# A minibinder against an S-Ena endospore appendage protein

A glutamate stands out among the largely uncharged residues along one strand of the target, the S-Ena type endospore appendage protein from Bacillaceae. The starting minibinder, 72 residues long, laid its third strand alongside that strand and its second helix against the glutamate. Every structure and binding outcome here comes from prediction, with no measurement behind it.

Target sequence: MKARKLRSFPSSHENHCHKRERDNCKSHYSKSKISKIICNEICGNLLLSDGIPILEIWKKIIEENTLLTISVFNNDMSTSSIRVLMNGNEESPVEFTVPPGNTLSATVDHIESVRVIQVGNGLIRGKFCLKVCFPVFCDSKRNYKKDSNTHYDC

Starting binder: GILELVEKAKELGKNEGFTVSLDEKIYRDEKGEVVEKLPKVTIKASDDTRELARKVRDTFLDNPDVFVIIEN

Modelled complex:
């Protein structure tokens, strides 16, 4: 079941929308909360070794679906490849392998965690960057609600 | 060191309109035991300052074993 109903993006009607209590920026849809997309960028260095051959570099904590872009660089002096494993709710995980001297990237959704794994033995040095995007609730300016700290201004 | 970079970044942020903080990224195993602790630098930037924040981030990533986050 596709449980998520994508609402039509409500136009940003607050800046203009006072003609008749209604926003003329959109049709007569119900007064749903406006959603906004926020993206966080997370970067770090990687060091994998026989003593620490696996790291979980990201885990989803929030309940909202996230769009995740992952980029992993494997230094050319590393002794082996990096396997990037992205586990989610789907039947099979998404994965790719980054040989020394290369950078590979993927954009995925419905991922719950990202792990990086040493393929083989030795020492791996690298870098990763994640861009994590998710929707947030925004309140209408008509009547500000104070009982929730999840509201954002749009 | 990283402390010097953080102080420089904080000074730049005061002038340019972003903030910089330092705490720790903790890696844990499957049992929840701490495997590694790394410095974590968080740069809080608006859309107007994000490009500068990325340049600051890159100076930290030249150092090994650091996490850098840019957020709103």
């Amino acid at each position: 079941m596709k449980a998520r109903k994508l609402r039509s993006f409500p136009s940003s009607h607050e800046n203009h929308c006072h003609k008749r209590e209604r926003d003329n920026c959109k049709s007569h849809y119900s007064k749903s909360k406006i959603s906004k997309i926020i993206c966080n960028e997370i970067c770090g260095n990687l060091l994998l070794s026989d003593g620490i051959p696996i790291l979980e570099i990201w885990k989803k904590i929030i309940e909202e679906n996230t769009l995740l872009t992952i980029s992993v660089f494997n230094n050319d002096m590393s002794t082996s490849s990096i396997r990037v494993l992205m586990n989610g709710n789907e039947e099979s995980p998404v994965e790719f392998t980054v040989p020394p001297g290369n950078t590979l990237s993927a954009t995925v959704d419905h991922i719950e965690s990202v792990r990086v794994i040493q393929v083989g033995n030795g020492l791996i040095r690298g870098k990763f960057c994640l861009k994590v995007c998710f929707p947030v609730f925004c309140d209408s300016k008509r009547n500000y609600k104070k009982d929730s700290n999840t509201h954002y201004d749009c | 060191g990283i402390l010097e970079l953080v102080e420089k970044a904080k000074e730049l942020g005061k002038n340019e309109g972003f903030t910089v903080s330092l705490d720790e990224k903790i890696y844990r195993d499957e049992k929840g035991e701490v495997v590694e602790k790394l410095p974590k630098v968080t740069i809080k930037a608006s859309d107007d300052t994000r490009e500068l924040a990325r340049k600051v981030r890159d100076t930290f990533l030249d150092n090994p074993d650091v996490f850098v986050i840019i957020e709103n």

Each candidate was compared with the parent sequence, meaning the best design up to that point. All mutations were in the binder, and target residues are labelled as such.

## The helix arginines

The first candidate carried R54→G, removing an arginine that formed a salt bridge with target E41. It ranked worse, and the complex could not be modelled with confidence. Glycine offers no charge and tends to destabilize helices, so either effect may have contributed.

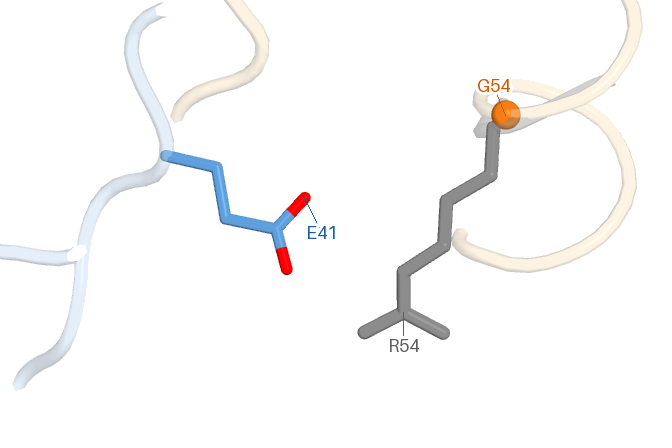
R54→G beside target E41, with the old side chain in gray, the new residue in orange and the target in blue. Here and below, any dashes link polar atoms that lie close in one sampled model; the discussion ignores those that don't recur across predictions.

R50→I and R57→L came together. Both arginines paired with target E41, while R50 also hydrogen-bonded to the backbone of target C39 and R57 lay against target C43. The calculation disfavored the pair and gave no reliable pose. Lost charge pairing was a likely cause, though neither mutation could be singled out.

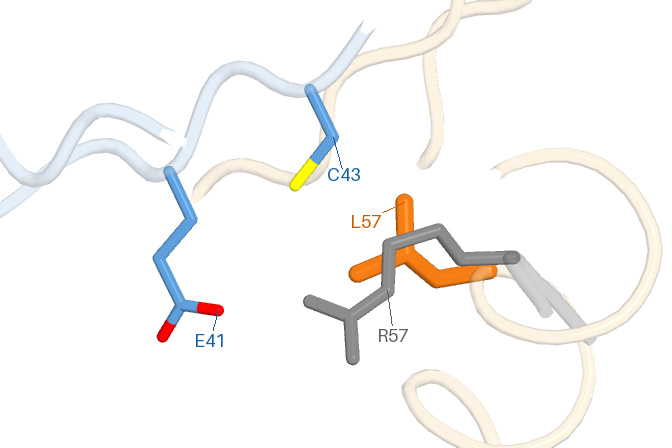
R57→L overlaid on the parent pose, with target E41 and C43.

R54→Y put an aromatic ring in place of the arginine bridging to target E41. This was predicted to be damaging, and the binder's placement was uncertain. With both a tiny and a bulky neutral replacement disfavored, position 54 appeared to need its positive charge.

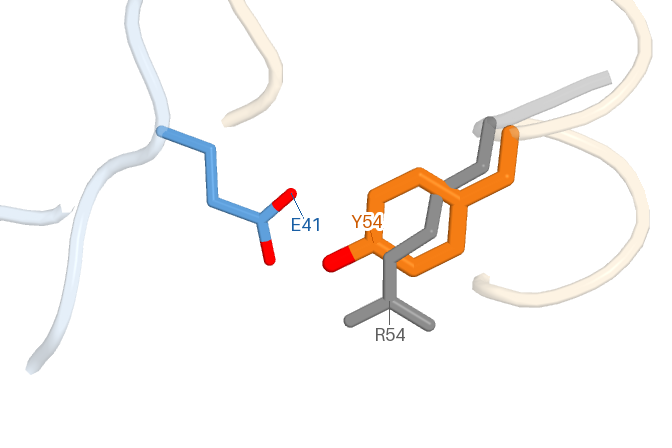
R54→Y overlaid on the parent pose, with target E41.

## The C-terminal strand and neighbouring helix

E71→S and N72→Q altered the binder's tip, where E71 rested against target N40 and N72 grazed target C39 and N40. The result was a predicted gain, and both were carried forward. S71 only brushed target N40, while Q72 extended its light contacts to target I38. Removing a negative charge near target E41 may have helped, but the contacts gave no clear explanation.

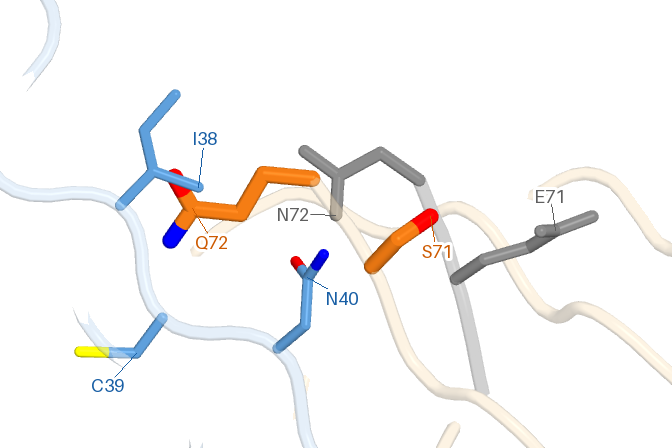
E71→S and N72→Q near target I38, C39 and N40.

L61→Q changed a helix residue that covered target C43 and G44 and made a backbone hydrogen bond to target N45. It ranked far worse, with no dependable pose. Target G44 has no side chain, leaving a flat patch that probably suited leucine better than a polar amide.

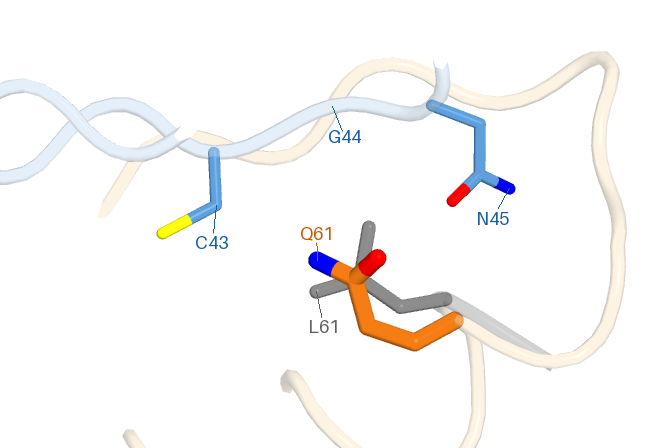
L61→Q near target C43, G44 and N45.

F67→I replaced a strand residue lying against target I42 and F128. The modelled interaction became much stronger, and I67 joined the parent sequence. It still met target F128 but no longer packed against target I42, so added contact did not explain the gain. Isoleucine is β-branched and favors strands, and its smaller size may have let the two backbones settle together.

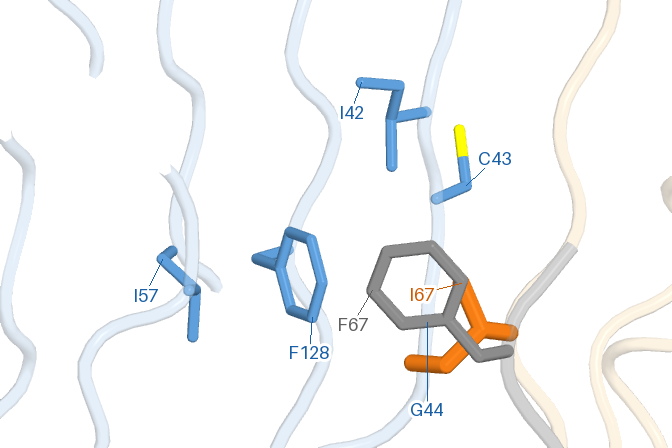
F67→I with target I42, C43, G44, I57 and F128.

The next candidate combined E36→D, R54→M, D65→K and I69→F. In the parent, E36 skimmed target I52 and L55, R54 bridged to target E41, D65 grazed target N45, and I69 sat against target I42. The calculation strongly disfavored the set and could not place the binder confidently. Losing R54 fitted the earlier results, but any of the other mutations could have added to the damage.

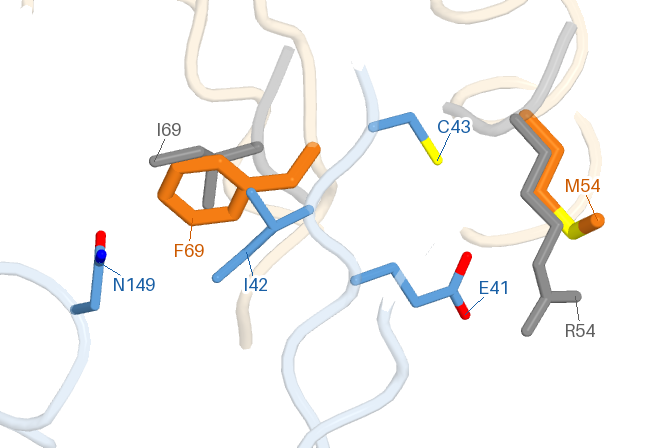
I69→F and R54→M overlaid on the parent pose, with target E41, I42, C43 and N149.

V68→T was paired with Q72→R. V68 shared a backbone hydrogen bond with target C43, and Q72 lightly touched target I38, C39 and N40. The predicted loss was large, and no trustworthy pose emerged. Threonine keeps valine's shape but adds a hydroxyl that may have been poorly accommodated. The new terminal charge could equally have been responsible.

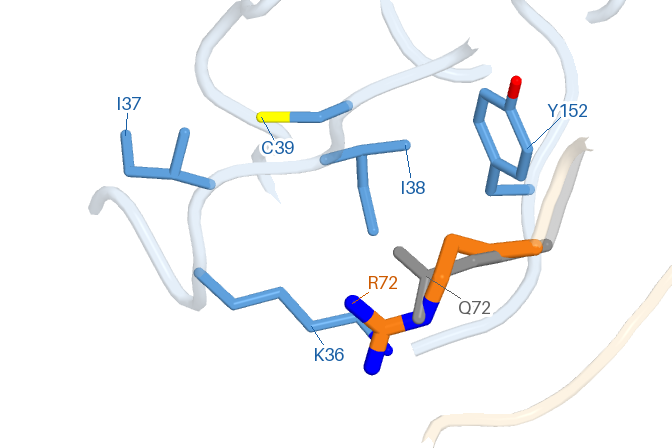
Q72→R overlaid on the parent pose, with target K36, I37, I38, C39 and Y152.

## The second strand and the paired backbones

E36→Q neutralized a residue at the fringe of target I52 and L55. This was predicted to be advantageous and was kept. Q36 retained only a faint contact with target L55, so the benefit may have come from removing a charge beside a hydrophobic patch.

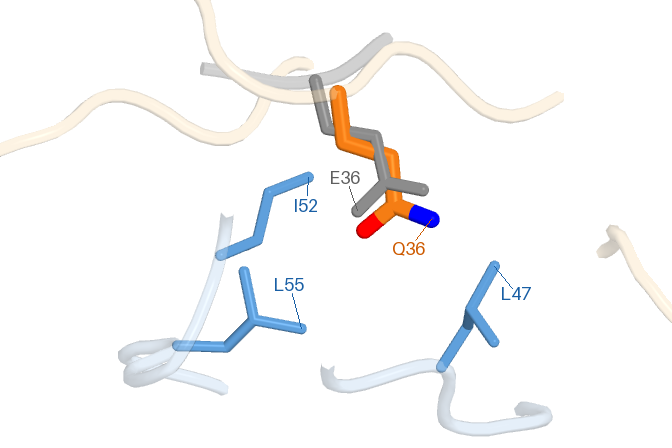
E36→Q near target L47, I52 and L55.

I69→P introduced proline at the strand position that packed against target I42. The candidate ranked far worse. P69 still touched target I42, and L61 picked up contact with target G44, so lost packing was not the evident cause. Proline lacks a backbone NH and restricts the chain, which probably disturbed the binder's own sheet.

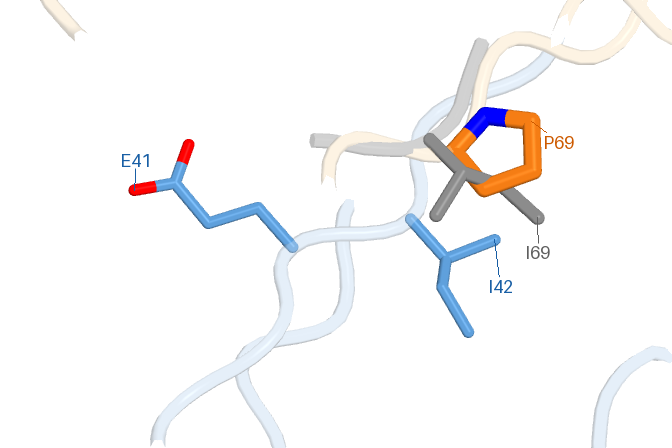
I69→P with target E41 and I42.

Q36→L and I70→R were tried together. Q36 grazed target L55, and I70 was hydrogen-bonded to target E41, backbone to backbone. The modelled interaction became much weaker, and the pose was unreliable. Arginine at 70 might have crowded the arginines already around target E41, although a contribution from L36 could not be excluded.

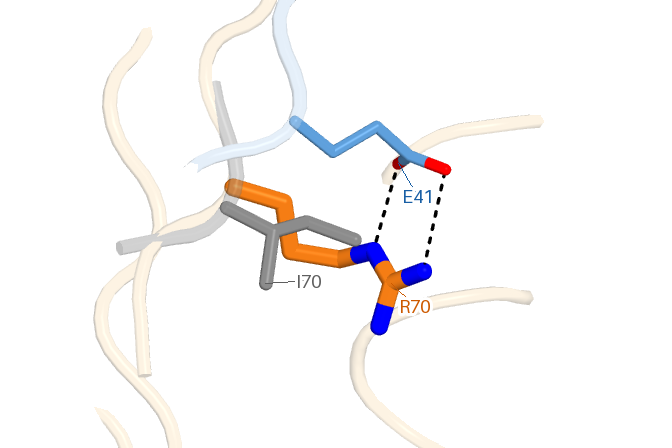
I70→R beside target E41.

## The loop and helix around target N45

V35→I accompanied the loop mutations P64→E, D65→N and V66→S. V35 lay against target I52, and the backbone of P64 hydrogen-bonded to target N45. D65 brushed target N45, as did V66, which also skimmed target C43 and G44. The calculation favored this candidate, which became the parent sequence.

S66 now hydrogen-bonded to target N45 through its backbone, N65 rested on target L47, and I35 maintained the contact with target I52. Nearby, D62 gained a salt bridge to target K127 and L61 packed against target G44. E64 only grazed target N45, N63 lost its hydrogen bond there, and Q72 eased away from target I38. The loop seemed to have settled into a position that extended the strand pairing, but no single mutation could be credited.

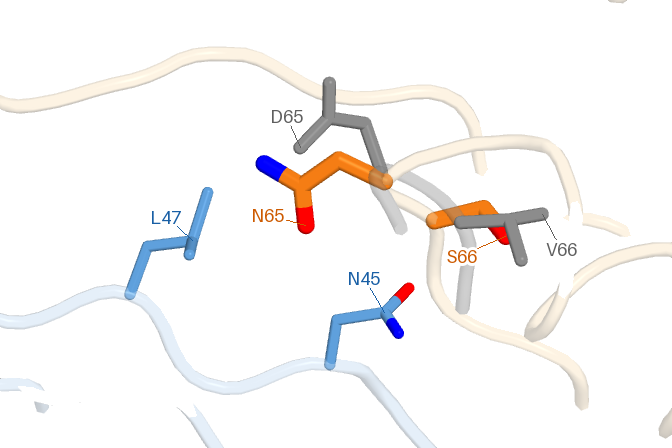
V66→S and D65→N with target N45 and L47.

L61→F and V68→I enlarged the residue covering target C43 and G44 and the one whose backbone paired with target C43. The outcome was a predicted loss. F61 additionally reached target K127 and C129, and I68 kept its backbone bond. However, D62 lost its salt bridge and S66 its bonds to target N45, suggesting that the added bulk displaced the loop.

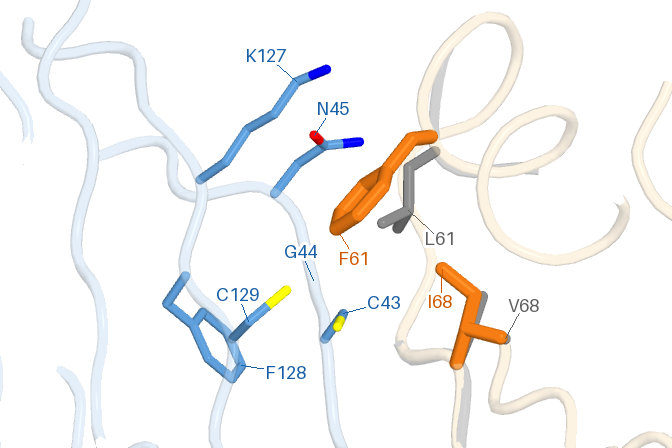
L61→F and V68→I with target C43, G44, N45, K127, F128 and C129.

R57→F replaced an arginine that both bridged to target E41 and leaned on target C43. It was predicted to be highly damaging. F57 preserved the packing but not the salt bridge, and both L61 and S66 lost their hydrogen bonds to target N45. The arginine's charge therefore seemed to help position the binder well beyond its own contact.

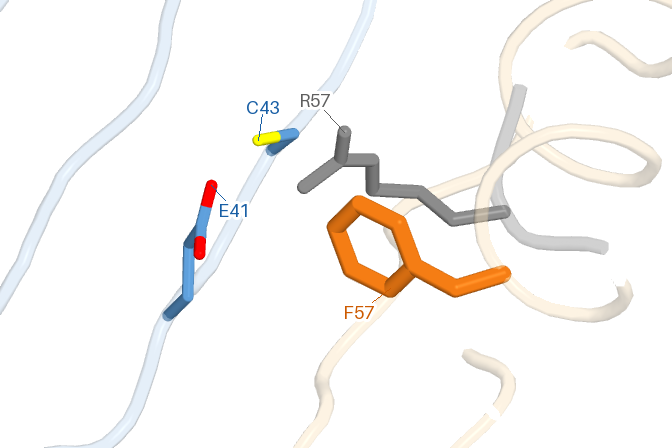
R57→F with target E41 and C43.

Another candidate carried Q36→N, S66→A, I70→M and Q72→M. S66 and I70 had made backbone bonds to target N45 and E41, respectively. Q36 had brushed target L55, and Q72 had brushed target I38 and N40. The combination ranked worse. M70 kept its bond and S71 gained one to target N40, but N36 had no stable contact and M72 remained peripheral. A66 lost the bonds to target N45, a plausible cause that was not isolated.

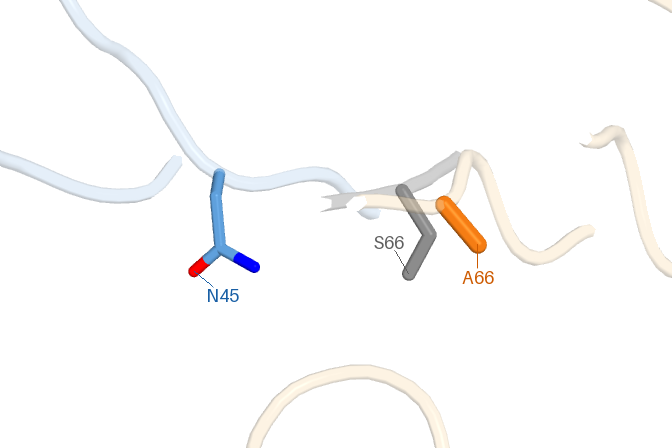
S66→A beside target N45.

L61→F was then tested alone, replacing the leucine over target C43 and G44. The calculation disfavored it. F61 covered the same patch, but its backbone bond to target N45 was gone, as were those of S66 and the D62 salt bridge. The ring alone thus appeared sufficient to unsettle the loop.

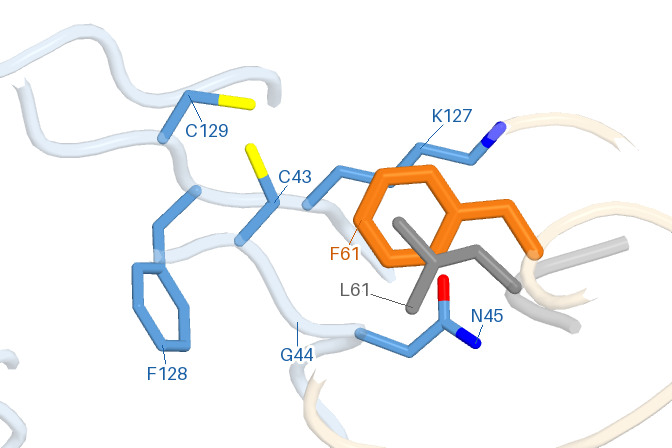
L61→F with target C43, G44, N45, K127, F128 and C129.

## The hydrophobic face and the middle of the strand

Y27→W, E64→H, N65→F and I67→W arrived together. Y27 had lain across target L55, E56 and I57, E64 had grazed target N45, N65 had met target L47, and I67 had met target F128. The predicted loss was large.

W67 added contacts with target I42 and I57, but W27 lost target I57 and I35 lost target I52. H64 stayed peripheral, F65 traded target L47 for a backbone bond to target N45, and S66 gave up some of its bonding there. The rings may have overfilled this face, consistent with the earlier preference for isoleucine over phenylalanine at 67.

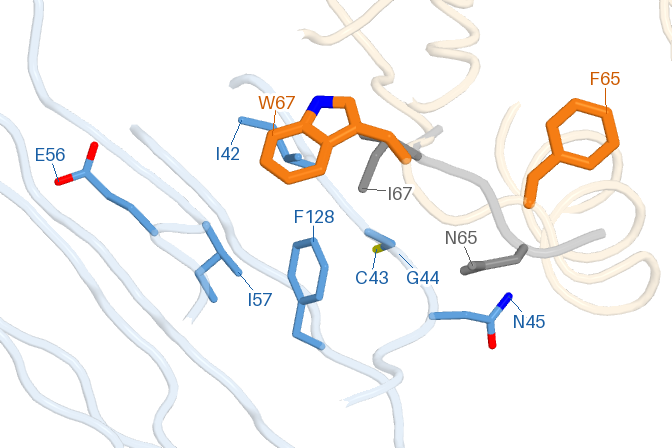
I67→W and N65→F with target I42, C43, G44, N45, E56, I57 and F128.

V68→I was tested by itself, at the position whose backbone paired with target C43. It was predicted to be tolerated, ranking about level with the parent sequence, and was not carried forward. The bond persisted, as expected when one β-branched hydrophobic residue replaces another. This pointed to F61 as the cause of the loss when the two were combined.

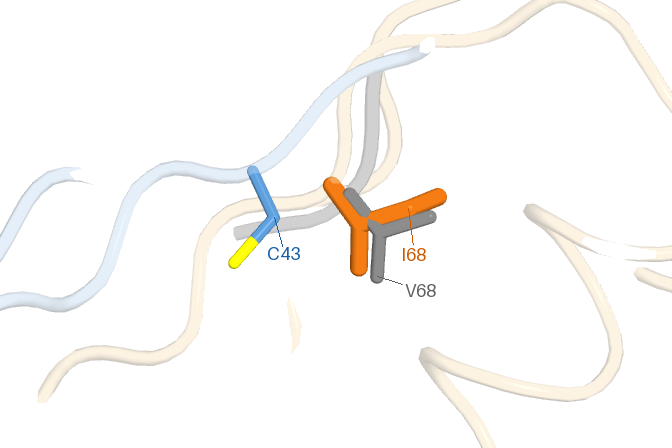
V68→I beside target C43.

## The resulting interface

The best design carried V35→I, E36→Q, P64→E, D65→N, V66→S, F67→I, E71→S and N72→Q. It ranked far better than the start, and its interface was predicted with confidence.

Final binder: GILELVEKAKELGKNEGFTVSLDEKIYRDEKGEVIQKLPKVTIKASDDTRELARKVRDTFLDNENSIVIISQ

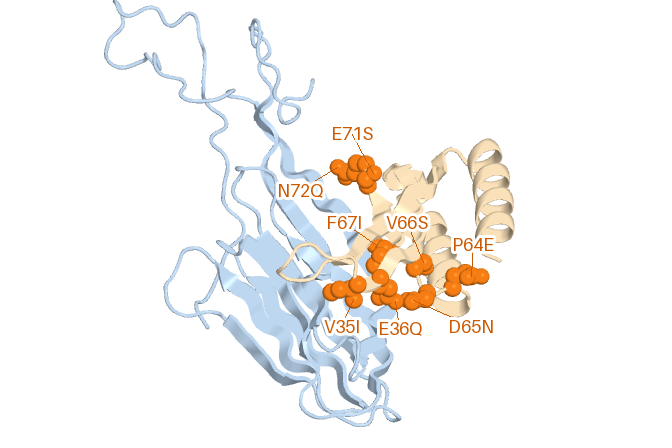
The final complex, with the target in pale blue, the binder in pale orange and the side chains that differ from the start as orange spheres.

## What the target wants

The predictions favored a binder strand paired through positions 66, 68 and 70 with the backbone of target N45, C43 and E41. Compact hydrophobic side chains suited it: isoleucine at 67 against target F128, valine or isoleucine at 68, and isoleucine at 69 against target I42. On the helix, they favored arginines at 54 and 57 for target E41, and leucine at 61 over target C43 and G44.

At the edges, the favored design had D62 paired with target K127, small polar residues at 65 and 66, and neutral glutamine at 36. Y27 and I35 covered the patch around target I52, L55 and I57, though neither was tested alone.

The calculations argued against neutral replacements at 54 or 57, glutamine or phenylalanine at 61, aromatic bulk at 67 and proline at 69. Larger side chains sometimes touched more of the target yet ranked worse, and in those models the bonding to target N45 had weakened.